# Designing a minibinder against quinol monooxygenase

Our target was a quinol monooxygenase from Actinomycetes, with this sequence: MATIVSATWIAIEGHEGTVAESLQSLVEATHAEPGNLVYEVYVDDAEPRVFRIFEKYVDDDAFQAHIDSPHFSEYGTLGAIPHLEGRERRTFRAL

We began from an 84-residue minibinder: GPLTSLELLYRLVAFLREKFKMSREDAEYLAGILVLRIKAVEGMPGYVERLRRAIAEAMEFFRRQQGKSLSPSDAERILRFLLQ

The site ran from a helical stretch of the target, Ile67 to Leu78, through a loop bearing Ile81, Pro82 and Leu84, to a strand carrying Arg87 and Arg89. It thus offered a largely hydrophobic middle, with acidic Asp68 at one end and positive charge at the other. The binder's first helix lay against the helical stretch, its second spanned the site, and its third touched the target's Ile12 and Glu85.

A script chose the mutations, building each candidate on the running best. Every structure, and every verdict on whether binding rose or fell, was computed rather than measured.

1. With alanine in place of Arg24, methionine in place of Glu28, arginine in place of Tyr29 and methionine in place of Phe61, the binder was predicted to fall far short of the starting design. It could not be placed reliably on the target, so we had only the old contacts to go on. Arg24 had held the target's Ile67 and Asp68, Glu28 had met its Thr77, Tyr29 its Ile81 and Leu84, and Phe61 its Ile12. Removing a salt bridge while bringing charge to a hydrophobic patch may have been too much.

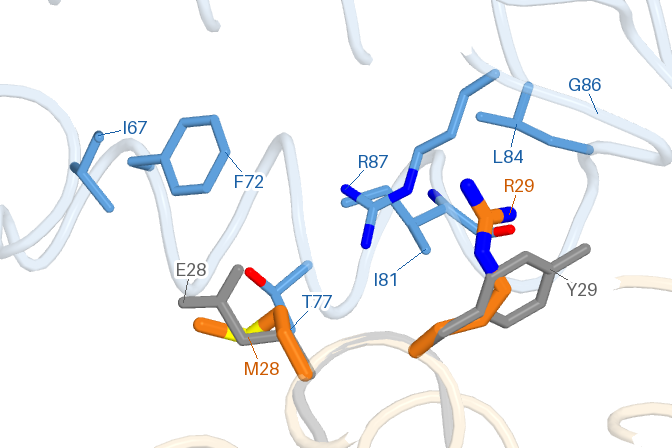
Arginine in place of Tyr29 and methionine in place of Glu28 are overlaid on the earlier pose, with old side chains gray, new ones orange, and target residues including Thr77, Ile81 and Leu84 blue. The close-ups each come from a single predicted structure, whose polar contacts are dashed; some don't hold up in repeat predictions, and the text doesn't count them.

2. Within the binder, lysine in place of Glu25 decreased the predicted affinity for the target. The glutamate had formed a salt bridge with the target's Arg89. Lysine lay against the target's Arg87 and hydrogen-bonded to its backbone, but the bridge was gone. A positive charge probably sat poorly beside two arginines, and a new contact between binder Leu36 and target Pro82 did not make up the difference.

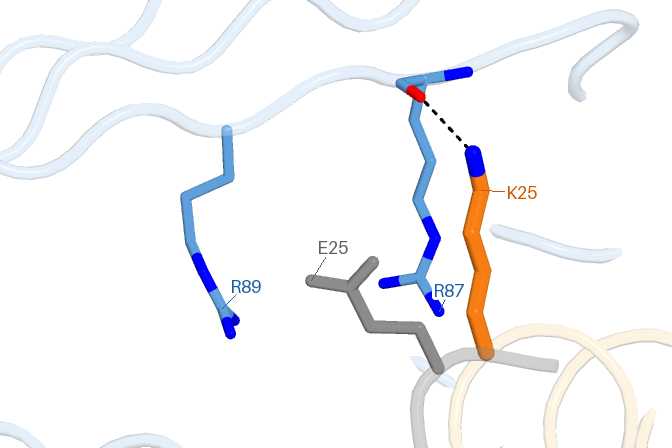
Lysine in place of Glu25 is shown with the target's Arg87 and Arg89.

3. By the model's reckoning, the candidate with aspartate in place of Glu25 and methionine in place of Phe61 was a far stronger binder than the running best. Aspartate kept the backbone hydrogen bond to target Arg87, rested against that residue, and formed salt bridges with both it and Arg89. The binder's Glu28 also paired with Arg87, and its Leu36 reached target Pro82. Methionine only grazed the target's Ile12 and Pro82, where phenylalanine had packed against Ile12. The richer charge network seemed the likelier cause, though neither mutation was tried alone. Both were carried forward.

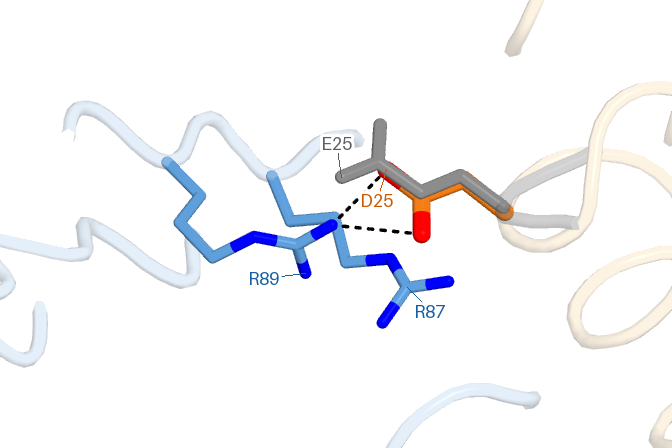
Aspartate in place of Glu25 is shown with the target's Arg87 and Arg89.

4. The modelled grip of the candidate with methionine in place of Leu9, lysine in place of both Arg24 and Asp25, and serine in place of Met61 loosened sharply. No trustworthy complex emerged. Leu9 had nestled among the target's Ser73, Thr77 and Leu78, and Asp25 had engaged both target arginines. Reversing that charge was a plausible culprit, but the other mutations could have shared the blame.

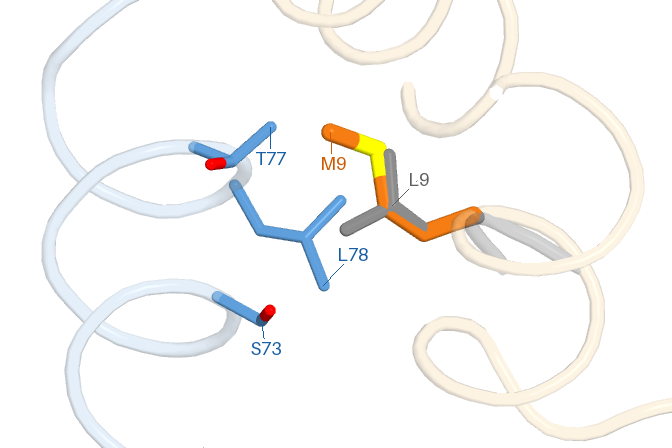
Methionine in place of Leu9 is overlaid on the earlier pose beside the target's Ser73, Thr77 and Leu78.

5. With threonine in place of Leu6, tyrosine in place of Arg24, tryptophan in place of Tyr29 and methionine in place of Leu36, the binder was predicted to underperform the running best by a wide margin. Leu6 had covered the target's Ser73, Glu74 and Leu78, whereas the smaller threonine just brushed Leu78. Tyrosine gave up the salt bridge to target Asp68 and the hydrogen bond to Ile67. Tryptophan spread over more of the target but lost the hydrogen bond to its Leu84. Methionine stayed on target Pro82, while binder Ile33 slipped off it. These losses apparently outweighed new hydrogen bonds from the binder's Glu28 and Gln65.

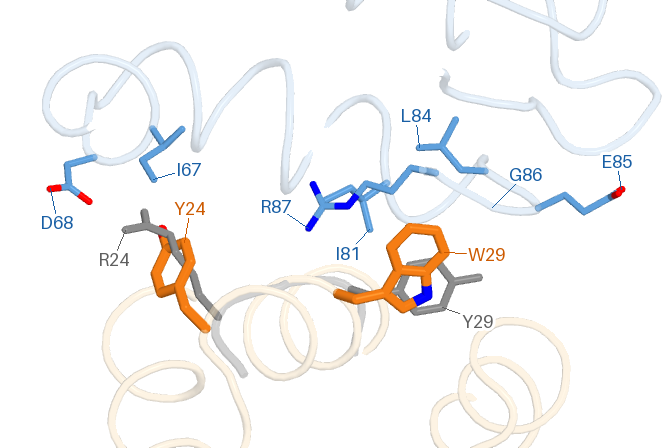
Tryptophan in place of Tyr29 and tyrosine in place of Arg24 appear with the target's Ile67, Asp68, Ile81 and Leu84.

6. Putting proline in place of Tyr10, glutamate in place of Arg24, glycine in place of Glu28 and tryptophan in place of Gly32 greatly decreased the binder's computed affinity. Its position on the target was left uncertain, though chemistry suggested several problems. Proline and glycine tend to destabilize helices, and the new glutamate would have faced the target's acidic Asp68. Gly32 had sat just off the target's Thr77, Leu78 and Pro82, probably leaving little room for tryptophan.

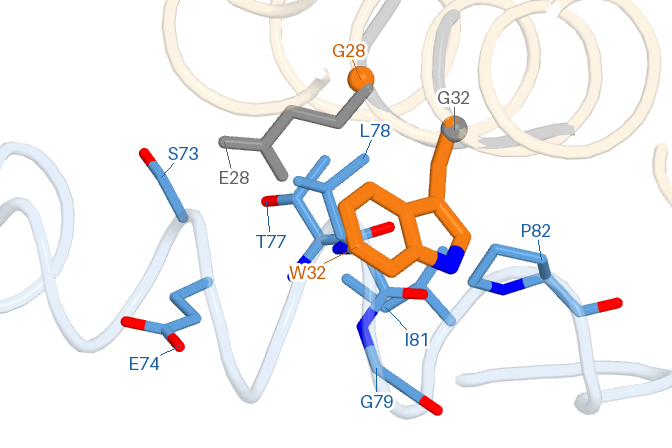
Tryptophan in place of Gly32 and glycine in place of Glu28 are overlaid on the earlier pose near the target's Thr77, Leu78 and Pro82.

7. By the model's reckoning, the candidate with lysine in place of Arg24 was a far weaker binder than the running best. Lysine preserved the salt bridge to target Asp68 and the packing against Ile67, but lost the hydrogen bond to the Ile67 backbone. In this setting, arginine's broad, branched tip seemed to offer something that positive charge alone did not.

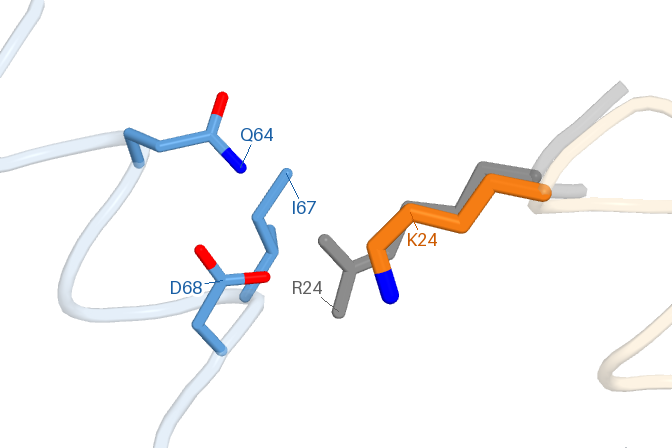
Lysine in place of Arg24 is shown with the target's Gln64, Ile67 and Asp68.

8. The predicted grip of the candidate with glutamate in place of Arg24 and aspartate in place of Gly32 loosened greatly. No dependable binding arrangement was found. Glutamate presumably turned attraction to the target's Asp68 into repulsion, while aspartate would have pushed a charge toward its hydrophobic Leu78 and Pro82.

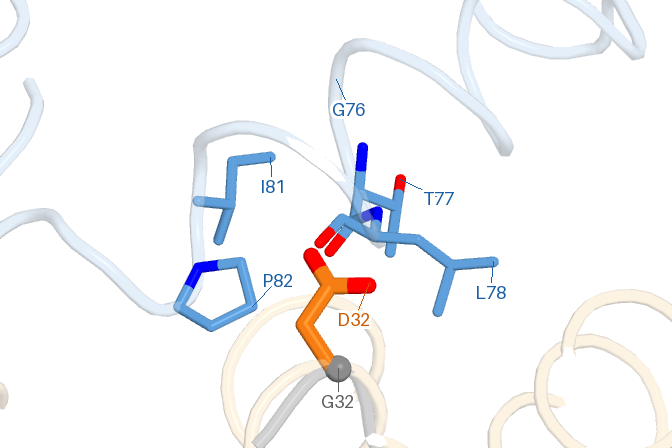
Aspartate in place of Gly32 is overlaid on the earlier pose near the target's Thr77, Leu78, Ile81 and Pro82.

9. With lysine in place of Pro2 and glutamate in place of Asp25, the binder was expected to underperform the running best. Position 2, in a binder loop, made no lasting target contact before or after. Glutamate kept the salt bridge to target Arg89, but binder positions 25 and 28 both lost theirs to Arg87. This supported the idea that the shorter acid fitted the arginine pair better.

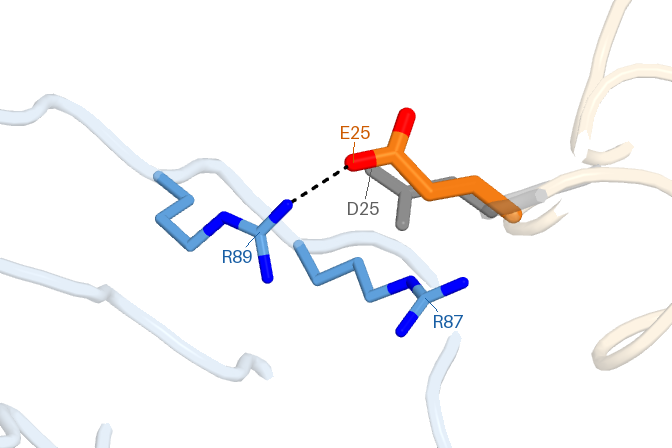
Glutamate in place of Asp25 is shown with the target's Arg87 and Arg89.

10. Within the binder, lysine in place of Arg24, aspartate in place of Glu28, phenylalanine in place of Tyr29 and alanine in place of Met44 decreased the modelled affinity. Here lysine hydrogen-bonded to the target's Ile67 backbone but missed Asp68. The new aspartate gained a hydrogen bond to target Thr77, yet neither it nor binder Asp25 bridged to Arg87. Phenylalanine stayed on target Ile81 without tyrosine's bond to Leu84, and binder position 44 remained out of steady contact. The lost salt bridges offered the simplest explanation.

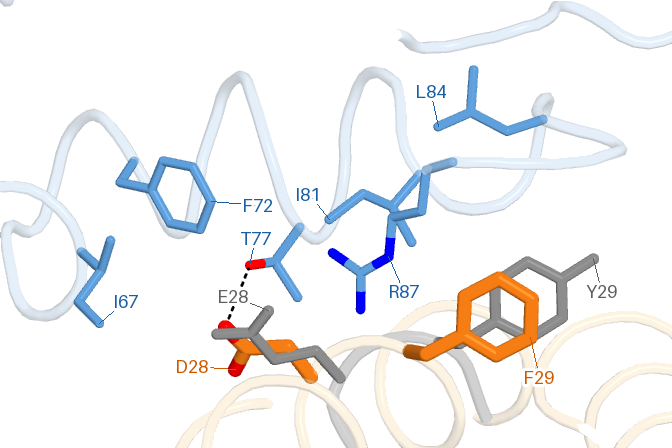
Aspartate in place of Glu28 and phenylalanine in place of Tyr29 appear with the target's Thr77, Ile81, Leu84 and Arg87.

11. By the model's reckoning, the candidate with tyrosine in place of Leu6, glutamate in place of both Leu9 and Gln65, and methionine in place of Tyr10 was much weaker than the running best. The prediction could not settle on how it bound. All three first-helix residues had rested on the target's Ser73, and the leucines also on its Leu78, a likely poor neighbour for an acid. Gln65 had lain against target Glu85, where a glutamate could have been repelled.

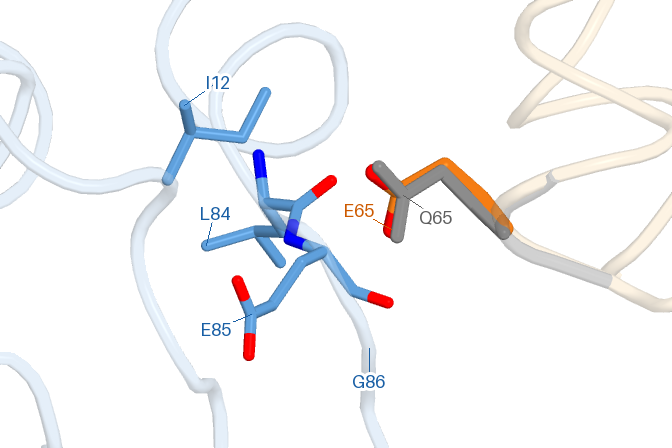
Glutamate in place of Gln65 is overlaid on the earlier pose beside the target's Ile12, Leu84 and Glu85.

12. The computed grip of the candidate with valine in place of Leu36 loosened. Both side chains reached from the binder's second helix to the target's Pro82. Valine may have covered the proline ring less fully, but the contacts showed no clear cause.

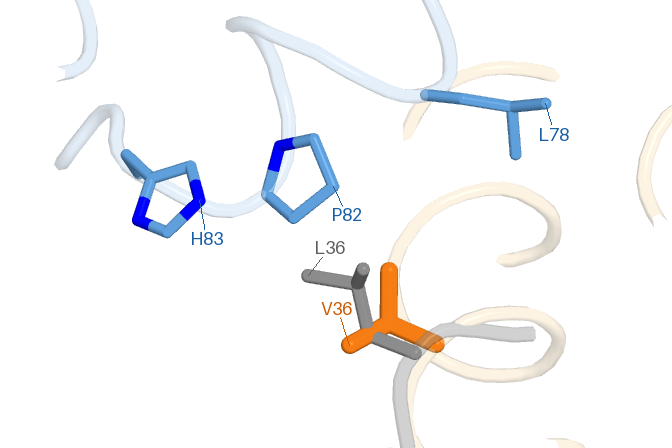
Valine in place of Leu36 is shown with the target's Leu78, Pro82 and His83.

13. With valine in place of Ile33, the binder was predicted to outperform the running best. This second-helix position sat against the target's Pro82 both before and after, so the contacts did not explain the gain. Perhaps a side chain one carbon smaller settled more comfortably against the rigid ring. The mutation was carried forward.

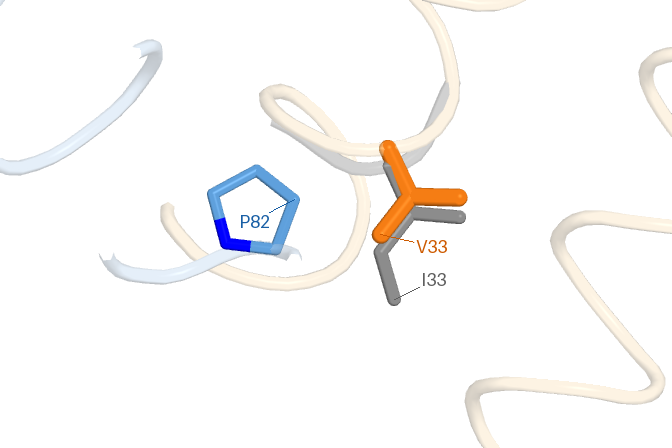
Valine in place of Ile33 is shown with the target's Pro82.

14. Within this updated binder, valine in place of Leu36 again decreased the predicted affinity. This time the contacts changed: leucine had pressed against the target's Pro82, whereas valine only skimmed Pro82 and Leu78. With binder position 33 already shortened, a second trim may have left the proline underpacked.

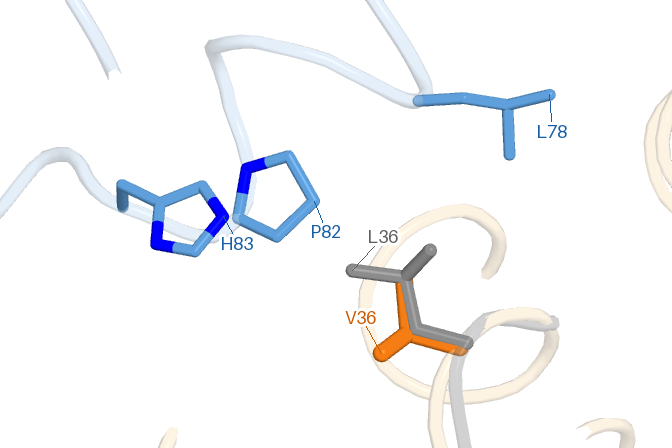
Valine in place of Leu36 appears beside the target's Leu78, Pro82 and His83.

15. By the model's reckoning, the candidate with phenylalanine in place of Leu6, alanine in place of Leu9, serine in place of Asp25 and lysine in place of Glu28 bound far more weakly than the running best. It had no convincing placement on the target. Alanine probably could not fill the space by the target's Thr77 and Leu78. Both acids facing target Arg87 were also gone, one replaced by a potentially repulsive charge.

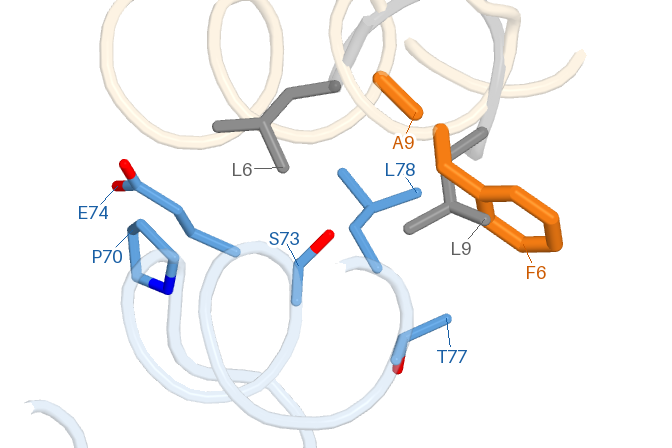
Phenylalanine in place of Leu6 and alanine in place of Leu9 are overlaid on the earlier pose near the target's Ser73, Glu74, Thr77 and Leu78.

16. The modelled grip of the candidate with glutamate in place of Asp25, threonine in place of Glu28, isoleucine in place of Val33 and valine in place of Leu36 loosened sharply. Glutamate kept only a salt bridge to target Arg87, and threonine touched target Thr77 but had no charge for Arg87. Valine stayed on target Pro82, which isoleucine scarcely reached, and binder Arg24 let go of target Ile67. Both ends of the interface seemed to suffer, despite a new hydrogen bond from binder Tyr10 to target Ser73.

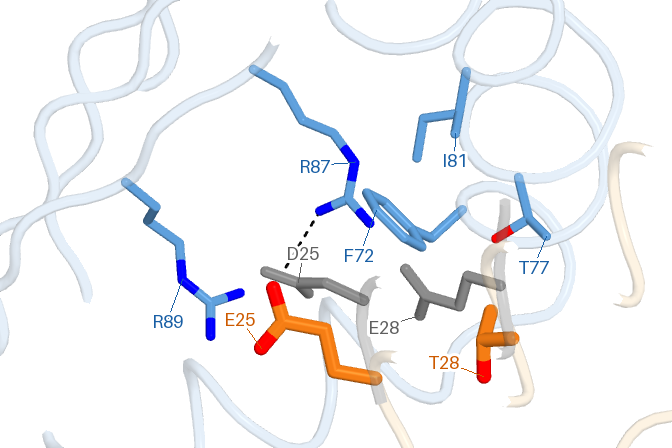
Glutamate in place of Asp25 and threonine in place of Glu28 appear with the target's Thr77, Arg87 and Arg89.

17. With lysine in place of Arg24, phenylalanine in place of Tyr29, valine in place of Leu36 and leucine in place of Phe62, the binder was predicted to outperform the running best. Lysine kept only the salt bridge to target Asp68, while phenylalanine and valine stayed on the target's Ile81 and Pro82, respectively. Binder Gln65 gained a hydrogen bond to the backbone of target Leu84, but binder Asp25 lost its bridge to target Arg89, and both it and Glu28 lost some packing. These contacts did not account for the gain, especially as the lysine and valine had each hurt alone. The third-helix leucine, like the residue it replaced, made no steady target contact. It may have adjusted the binder's internal packing, but it was never tried separately. All four mutations were kept.

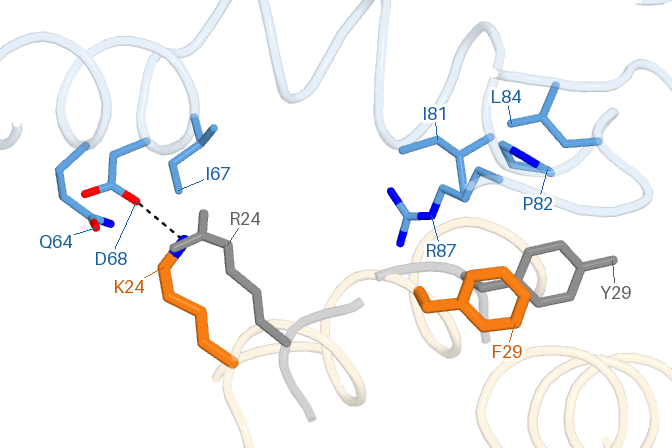
Lysine in place of Arg24 and phenylalanine in place of Tyr29 appear with the target's Ile67, Asp68, Ile81 and Leu84.

That last candidate was the best overall, with a confidently modelled interface and far better predicted binding than the start. It carried Lys24, Asp25, Phe29, Val33, Val36, Met61 and Leu62, giving this sequence: GPLTSLELLYRLVAFLREKFKMSKDDAEFLAGVLVVRIKAVEGMPGYVERLRRAIAEAMEMLRRQQGKSLSPSDAERILRFLLQ

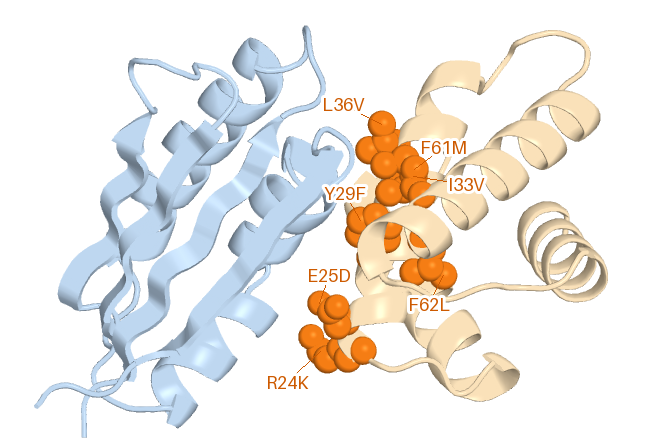
The whole final complex is shown with the target pale blue, the binder pale orange, and side chains that differ from the start as orange spheres.

So what did this target want from a binder? At the ends of the site, the predictions favored complementary charges. Binder position 25 did best with aspartate facing the target's Arg87 and Arg89, with glutamate retained nearby at 28. Position 24 called for a positive side chain facing target Asp68: arginine won the direct comparison, and lysine served only in the final combination.

Between those ends, the predictions favored hydrophobic packing. That meant binder Leu6, Leu9, Tyr10 and Val35 along the target's helix from Ser73 to Leu78, tyrosine or phenylalanine at 29 on target Ile81, and aliphatic side chains on target Pro82, with valine at 33 and, depending on the other mutations, leucine or valine at 36. Binder Gln65 supplied a neutral polar partner for the target's Leu84 and Glu85. The predictions argued against lysine at binder position 25 and, on the less certain evidence of combined mutations, against losing the positive charge at 24, adding bulk or charge at Gly32, shrinking or charging the first-helix leucines, and putting helix breakers into the binding face.